Scientist: An arginine sits on a strand of our target, copper resistance protein C from a Gammaproteobacteria bacterium, facing a nanobody. Both chains are numbered sequentially.

Target: MNLTKMIKACSCMLIFSSVMLVQAHTALKESTPGDGITIKVAPSHIDLVFNGPVRLIKLDLKAPDHEMPTSFQVQIDPTSNYRVETPNMHPGKFTVEWAAIGADGHTVTNAFSFTVDPNVTGD

Starting nanobody: QVQLVESGGGLVQPRGSLRLSCAASGFTSNIIFMSWYRQAPGKEREMVSTILVSSGATNYSDSVKGRFTISRDNAKNTVYLHMNSLKPEDTAVYYCNAFTLSSNPWGQGTQVTVSS

Here is the predicted structure of the unmutated complex.
Amino acid sequence: MNLTKMIKACSCMLIFSSVMLVQAHTALKESTPGDGITIKVAPSHIDLVFNGPVRLIKLDLKAPDHEMPTSFQVQIDPTSNYRVETPNMHPGKFTVEWAAIGADGHTVTNAFSFTVDPNVTGD
Amino acid sequence: QVQLVESGGGLVQPRGSLRLSCAASGFTSNIIFMSWYRQAPGKEREMVSTILVSSGATNYSDSVKGRFTISRDNAKNTVYLHMNSLKPEDTAVYYCNAFTLSSNPWGQGTQVTVSS
Repeated sequence: MNLTKMIKACSCMLIFSSVMLVQAHTALKESTPGDGITIKVAPSHIDLVFNGPVRLIKLDLKAPDHEMPTSFQVQIDPTSNYRVETPNMHPGKFTVEWAAIGADGHTVTNAFSFTVDPNVTGD
Repeated sequence: QVQLVESGGGLVQPRGSLRLSCAASGFTSNIIFMSWYRQAPGKEREMVSTILVSSGATNYSDSVKGRFTISRDNAKNTVYLHMNSLKPEDTAVYYCNAFTLSSNPWGQGTQVTVSS
């Protein structure tokens, strides 16, 4: 077994990971619920964590056929963490569309989705 | 549609003062907040100060707190940036920006130069 071959393989994996993390200046770092995840119980809120302070100017929660109300209101002070209260959500797929103003005044718009399924196993 | 015109830039000595103006015209009733940004040569544009139209609440970057003041004249749809205790590092093009219900317009900018 050649130790040099094992070290090279690890370096390649790290390089690929670094390249995949190169994103725009303003980016959503994580959300709860996470993008593409299936959860058993409808959430009572949505959490957004950004890679730095932003002004969140839009947060729309959408079911397949309609937009749902939330507690979202625009705030003057930039922050990296947002919590938005959500209504009662029946099982189905939901999309969160958001927009934020970054530190340089640039507006970034993106979306993520999650599924509420009471029959999901293992979670 | 909202248009923004900045004025009041110029050359000033260190520790001096300057007042910038940003006049808004068009559908100004749709403005939610107005901001000053600045961009120095070779640097990224950064927020300086913001004022919320409805309440008059203000926010400042750490680099200008205690030295700069944002204010608004509702009757004239004009936002001011009062700059005191100016330093060479305040040298930049200063931009006015508005966030409205339908758009996020920028002014063309005004140059502020603080001599070293």

Colleague: That is the target's Arg55, near a loop carrying Val74, Ile76 and Asp77. Every structure and binding effect here is computed, not measured. Each variant mutates the incumbent, the best nanobody so far.

Scientist: True or false: Asn59 to Tyr, in CDR2, changes predicted binding very little.

Colleague: False; predicted binding deteriorates sharply. Asn59 rests against the target's Ile76 and hydrogen-bonds to Asp77. With Tyr, no reliable pose emerges. The ring may be too large to preserve that pairing.

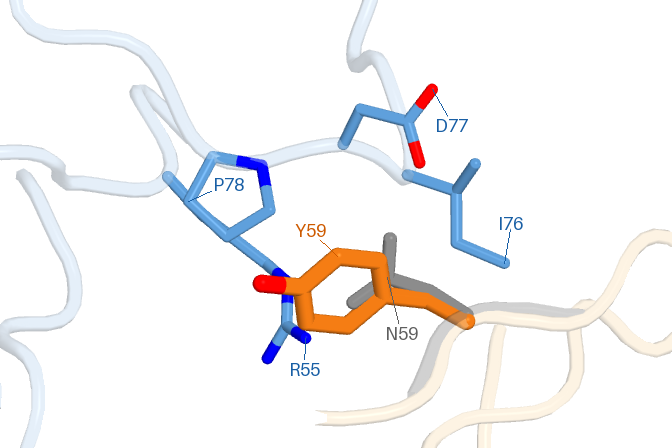
Asn59 to Tyr, overlaid on the earlier pose near the target's Ile76 and Asp77, with the old side chain gray, the new orange and target residues blue. In every panel, a dashed line is a polar contact in that particular model; the text counts only contacts that most of the models share.

Scientist: Your verdict on Leu52 to Arg, also in CDR2: tighter, looser or the same?

Colleague: Much looser, by prediction. Leu52 grazes the target's Ile76, while the Arg variant has no dependable placement. A long, charged side chain plausibly suits this hydrophobic spot poorly.

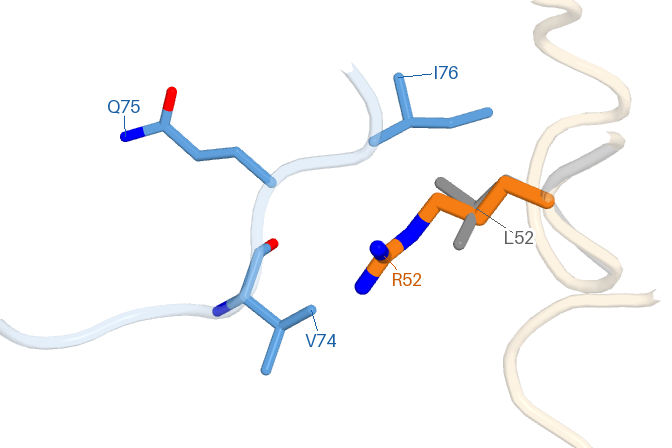
Leu52 to Arg, overlaid on the earlier pose near the target's Val74, Gln75 and Ile76.

Scientist: Does the Asn59 to Asp variant retain less predicted affinity than the incumbent?

Colleague: Yes, it is predicted to retain less, and its pose is uncertain. Asp keeps the size of Asn but cannot donate a side-chain hydrogen bond, and its charge would likely repel the target's Asp77.

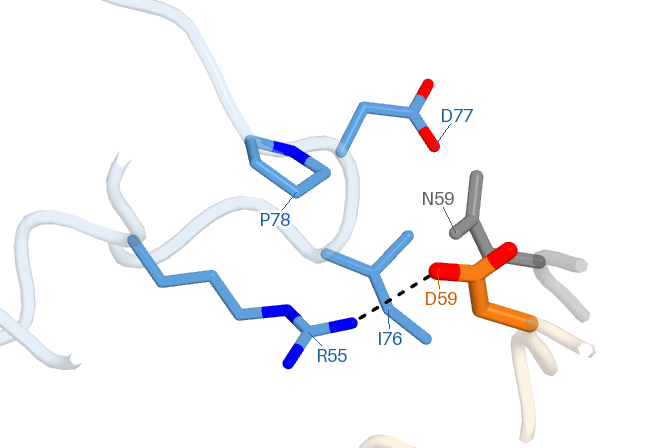
Asn59 to Asp near the target's Ile76 and Asp77.

Scientist: True or false: Leu52 to Met with Asn104 to Arg, in CDR3, is modelled to bind less tightly.

Colleague: True, far less tightly in the model, with no trustworthy pose. Asn104 hydrogen-bonds to the target's Thr107, which the longer Arg may fail to do, but the two mutations cannot be judged separately.

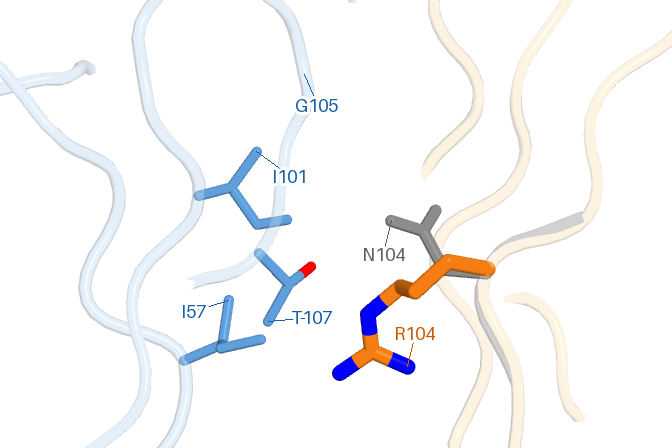
Asn104 to Arg, overlaid on the earlier pose near the target's Gly105 and Thr107.

Scientist: Does Ser35 to Glu, in CDR1, with Leu52 to Pro gain or lose predicted affinity?

Colleague: It loses predicted affinity, and its placement is unsettled. Ser35 only brushes the target's Arg55. Glu could in principle pair with that charge but may lack room, while Pro could distort CDR2. Either might be responsible.

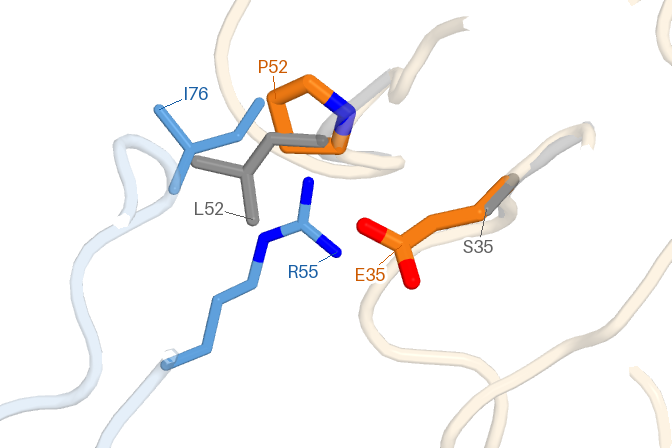
Ser35 to Glu and Leu52 to Pro, overlaid on the earlier pose near the target's Arg55 and Ile76.

Scientist: True or false: Phe33 to Tyr, in CDR1, leaves computed binding almost unchanged.

Colleague: False; computed binding deteriorates greatly. Phe33 lies against the target's Arg55 and Ile101, whereas Tyr yields no convincing pose. Perhaps this spot has no space for the added hydroxyl.

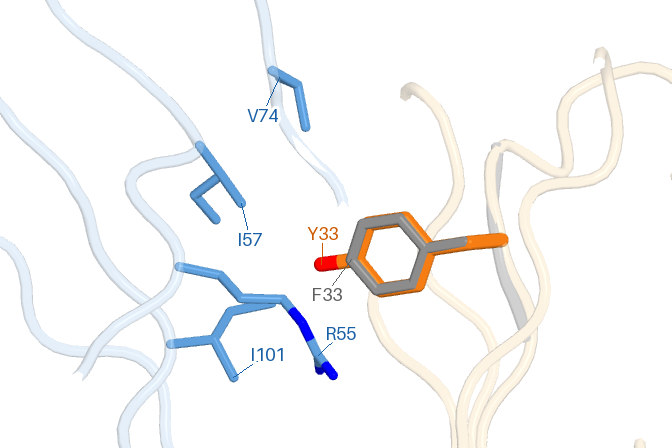
Phe33 to Tyr, overlaid on the earlier pose near the target's Arg55 and Ile101.

Scientist: And Phe33 to Met: tighter, looser or the same?

Colleague: Tighter, in the prediction, so this becomes the incumbent. Met keeps the contact with the target's Arg55 and gives up Ile101. That loss doesn't explain a gain, but a flexible, nonpolar chain may fit beside the arginine more easily than either ring.

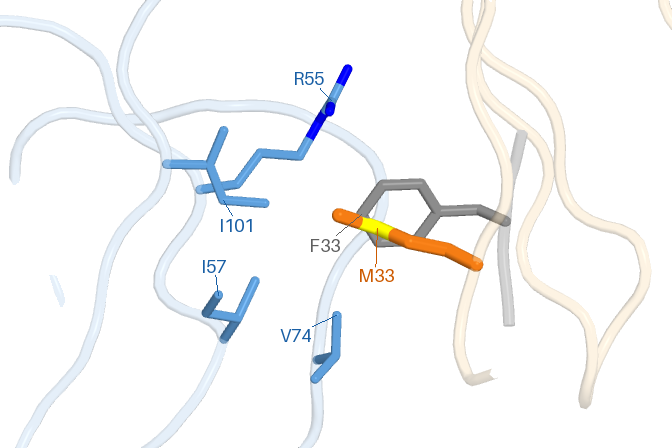
Phe33 to Met near the target's Arg55 and Ile101.

Scientist: Does Leu52 to Tyr with Asn104 to Gly retain less modelled affinity?

Colleague: Yes, far less in the model, and the pose is doubtful. Leu52 now sits against the target's Ile76, where a ring may crowd, and Gly has no side chain to offer Thr107. Both could contribute.

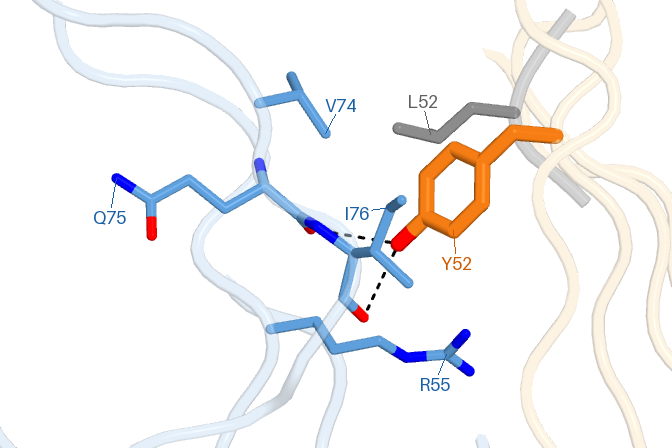
Leu52 to Tyr near the target's Val74, Gln75 and Ile76.

Scientist: True or false: Thr50 to Ser, in CDR2, with Phe99 to Ala, in CDR3, is predicted to bind less tightly.

Colleague: False; it is predicted to bind more tightly, and both mutations carry forward. Ser keeps Thr's hydrogen bond to the target's Arg55 but sheds its packing against Arg55 and Ile76. Phe99 leans on the target's Ile57, while Ala only skims Ile57 and Ile101. Elsewhere, the nanobody's Ile32 reaches Val74, Met33 reaches Ile76, and Tyr37 gains a hydrogen bond to Arg55. Less bulk may let the surfaces settle together, though neither mutation alone can take the credit.

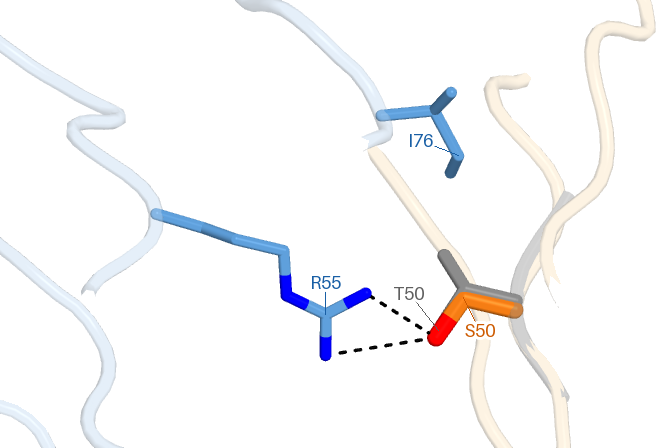
Thr50 to Ser near the target's Arg55 and Ile76.

Scientist: Does Met33 to Phe with Leu52 to Phe gain or lose computed affinity?

Colleague: It loses a great deal of computed affinity, with no credible pose. Met33 touches the target's Arg55 and Ile76, and Leu52 also meets Ile76. Two rigid rings may overcrowd that patch, consistent with the earlier preference for Met33.

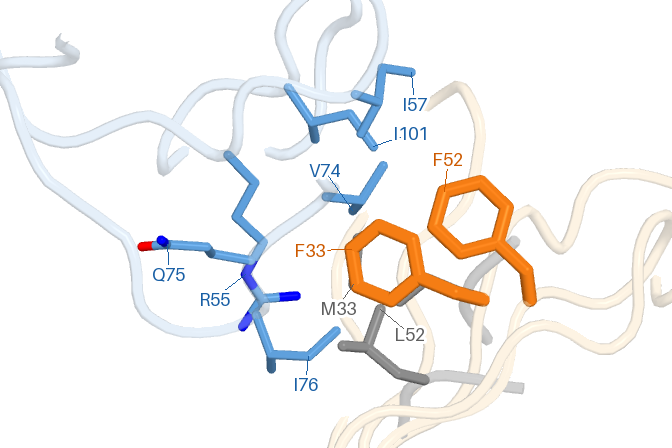
Met33 to Phe and Leu52 to Phe near the target's Arg55, Val74 and Ile76.

Scientist: True or false: Ser55 to Asn with Thr58 to Ile, both in CDR2, changes predicted binding very little.

Colleague: False; predicted binding improves, giving a new incumbent. Neither Ser nor Asn at nanobody position 55 holds a steady target contact, and Ile58 only grazes the target's Ile76, as Thr does. The contacts don't explain this gain.

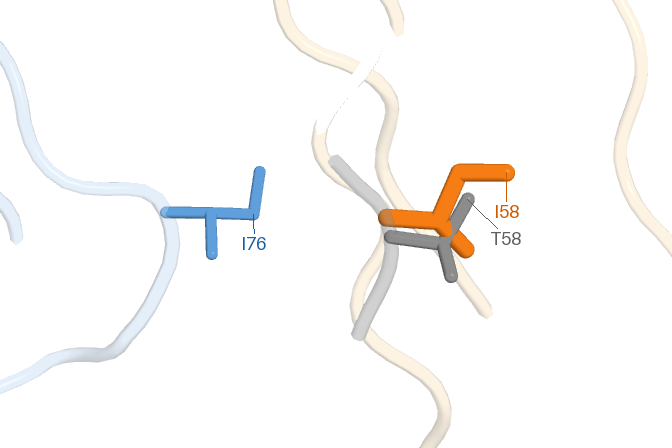
Thr58 to Ile near the target's Ile76.

Scientist: Your verdict on Leu101 to Tyr, in CDR3?

Colleague: About the same predicted binding, so the incumbent stays. Leu lightly touches the target's Ile57 and Lys58, and Tyr makes no lasting contact. There seems to be little to lose here in this design.

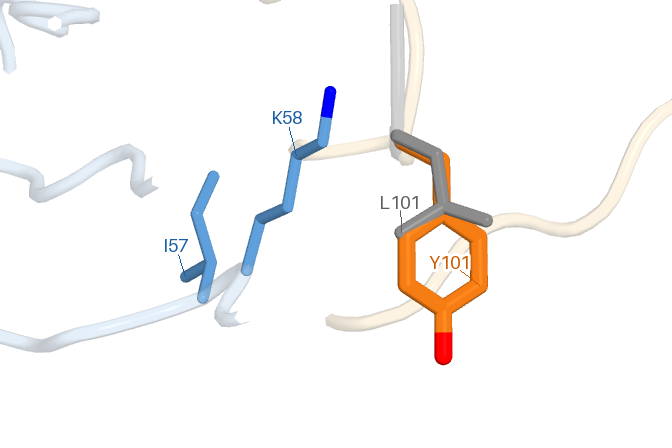
Leu101 to Tyr near the target's Ile57 and Lys58.

Scientist: Does Ser50 to Tyr with Leu101 to Glu retain less predicted affinity?

Colleague: Yes, much less is predicted, and the pose shifts. Tyr50 trades the hydrogen bond with the target's Arg55 for one to Val74's backbone, and presses against Val74 and Ile76. Glu101 forms a salt bridge with the target's Lys58 and a backbone hydrogen bond with Thr109. The nanobody's Ile32 and Met33 leave their partners for the target's Ile57, while its Met47 meets Arg55. The new contacts apparently cannot make up for the disrupted arrangement.

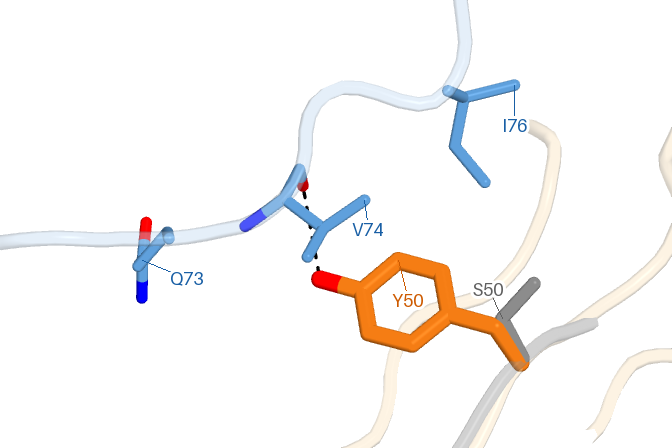
Ser50 to Tyr near the target's Val74 and Ile76, with the old binder overlaid on the new pose.

Scientist: True or false: Ile32 to Thr, in CDR1, with Thr100 to Ile, in CDR3, is modelled to bind less tightly.

Colleague: True, far less tightly in the model. Ile32 nestles against the target's Val74, a hydrophobic contact that the smaller, polar Thr loses. Position 100 skims the target's Ile57 either way. That suggests position 32 is the cause, without isolating it.

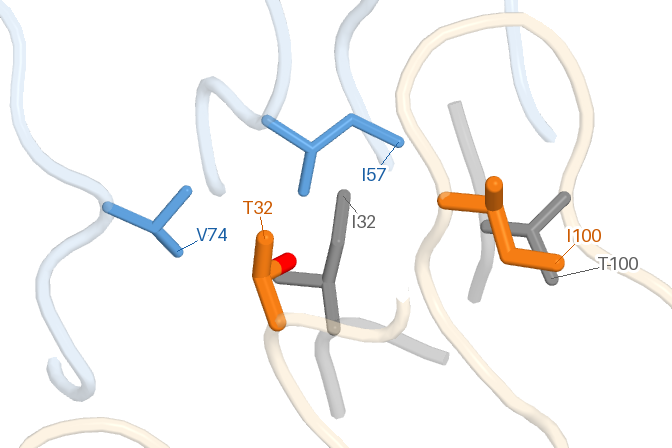
Ile32 to Thr and Thr100 to Ile near the target's Ile57 and Val74.

Scientist: Does Ile32 to Thr with Thr100 to Pro gain or lose predicted affinity?

Colleague: It loses predicted affinity heavily, and no reliable pose remains. The shared Thr32 again casts suspicion on losing the target's Val74, though Pro may also constrain CDR3.

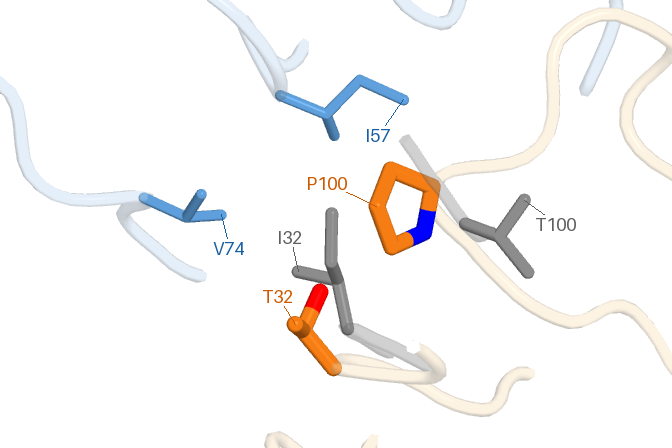
Ile32 to Thr and Thr100 to Pro, overlaid on the earlier pose near the target's Ile57 and Val74.

Scientist: True or false: Thr100 to Ser alone changes computed binding very little.

Colleague: False; computed binding improves, and the mutation is kept. Ser only brushes the target's Ile57, like Thr, but the nanobody's neighboring Leu101 now packs against it. Removing the branch may let CDR3 settle closer.

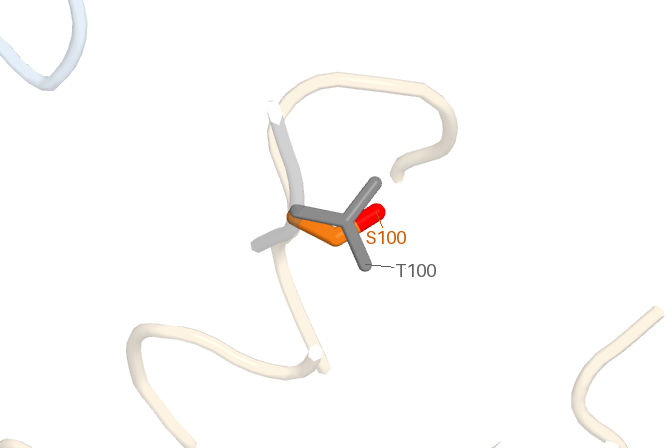
Close-up of Thr100 to Ser.

Scientist: Which design comes out best overall?

Colleague: That last variant, combining Phe33 to Met, Thr50 to Ser, Ser55 to Asn, Thr58 to Ile, Phe99 to Ala and Thr100 to Ser. It is predicted to bind far better than the start, with a confidently modelled interface.

Final nanobody: QVQLVESGGGLVQPRGSLRLSCAASGFTSNIIMMSWYRQAPGKEREMVSSILVSNGAINYSDSVKGRFTISRDNAKNTVYLHMNSLKPEDTAVYYCNAASLSSNPWGQGTQVTVSS

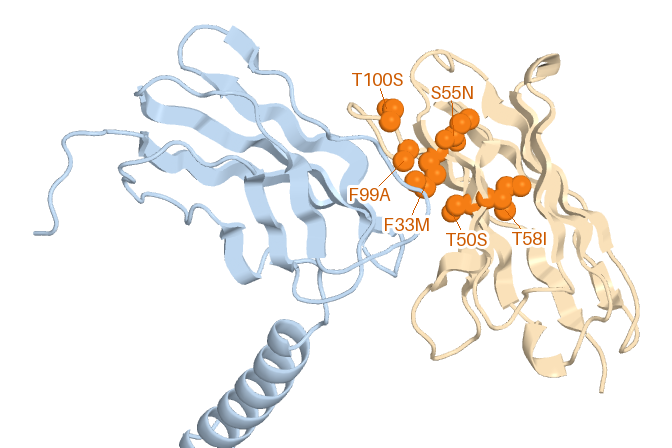
The final complex, with the target pale blue, the binder pale orange and side chains that differ from the start as orange spheres.

Scientist: So what does this target want from a binder?

Colleague: The predictions favor modest side chains around its Arg55: flexible Met33 for packing, with Ser50 and framework Tyr37 for hydrogen bonds. The target's Val74 to Ile76 stretch suits aliphatic partners, namely Ile32, Met33, Leu52 and Ala57, and its Asp77 suits the neutral amide of Asn59. In CDR3, small residues at 99 and 100 accompany Leu101 lying against the target's Ile57 and Lys58, while Asn104 hydrogen-bonds to Gly105 and Thr107. The framework's Tyr37, Arg45 and Trp106 cover the target's Asp104 to His106.

The predictions disfavor rings at nanobody positions 33 and 59, Arg at 52 and Asp at 59. Less certainly, since these come with other mutations, they argue against rings at 50 and 52, a polar residue at 32 and replacing Asn104.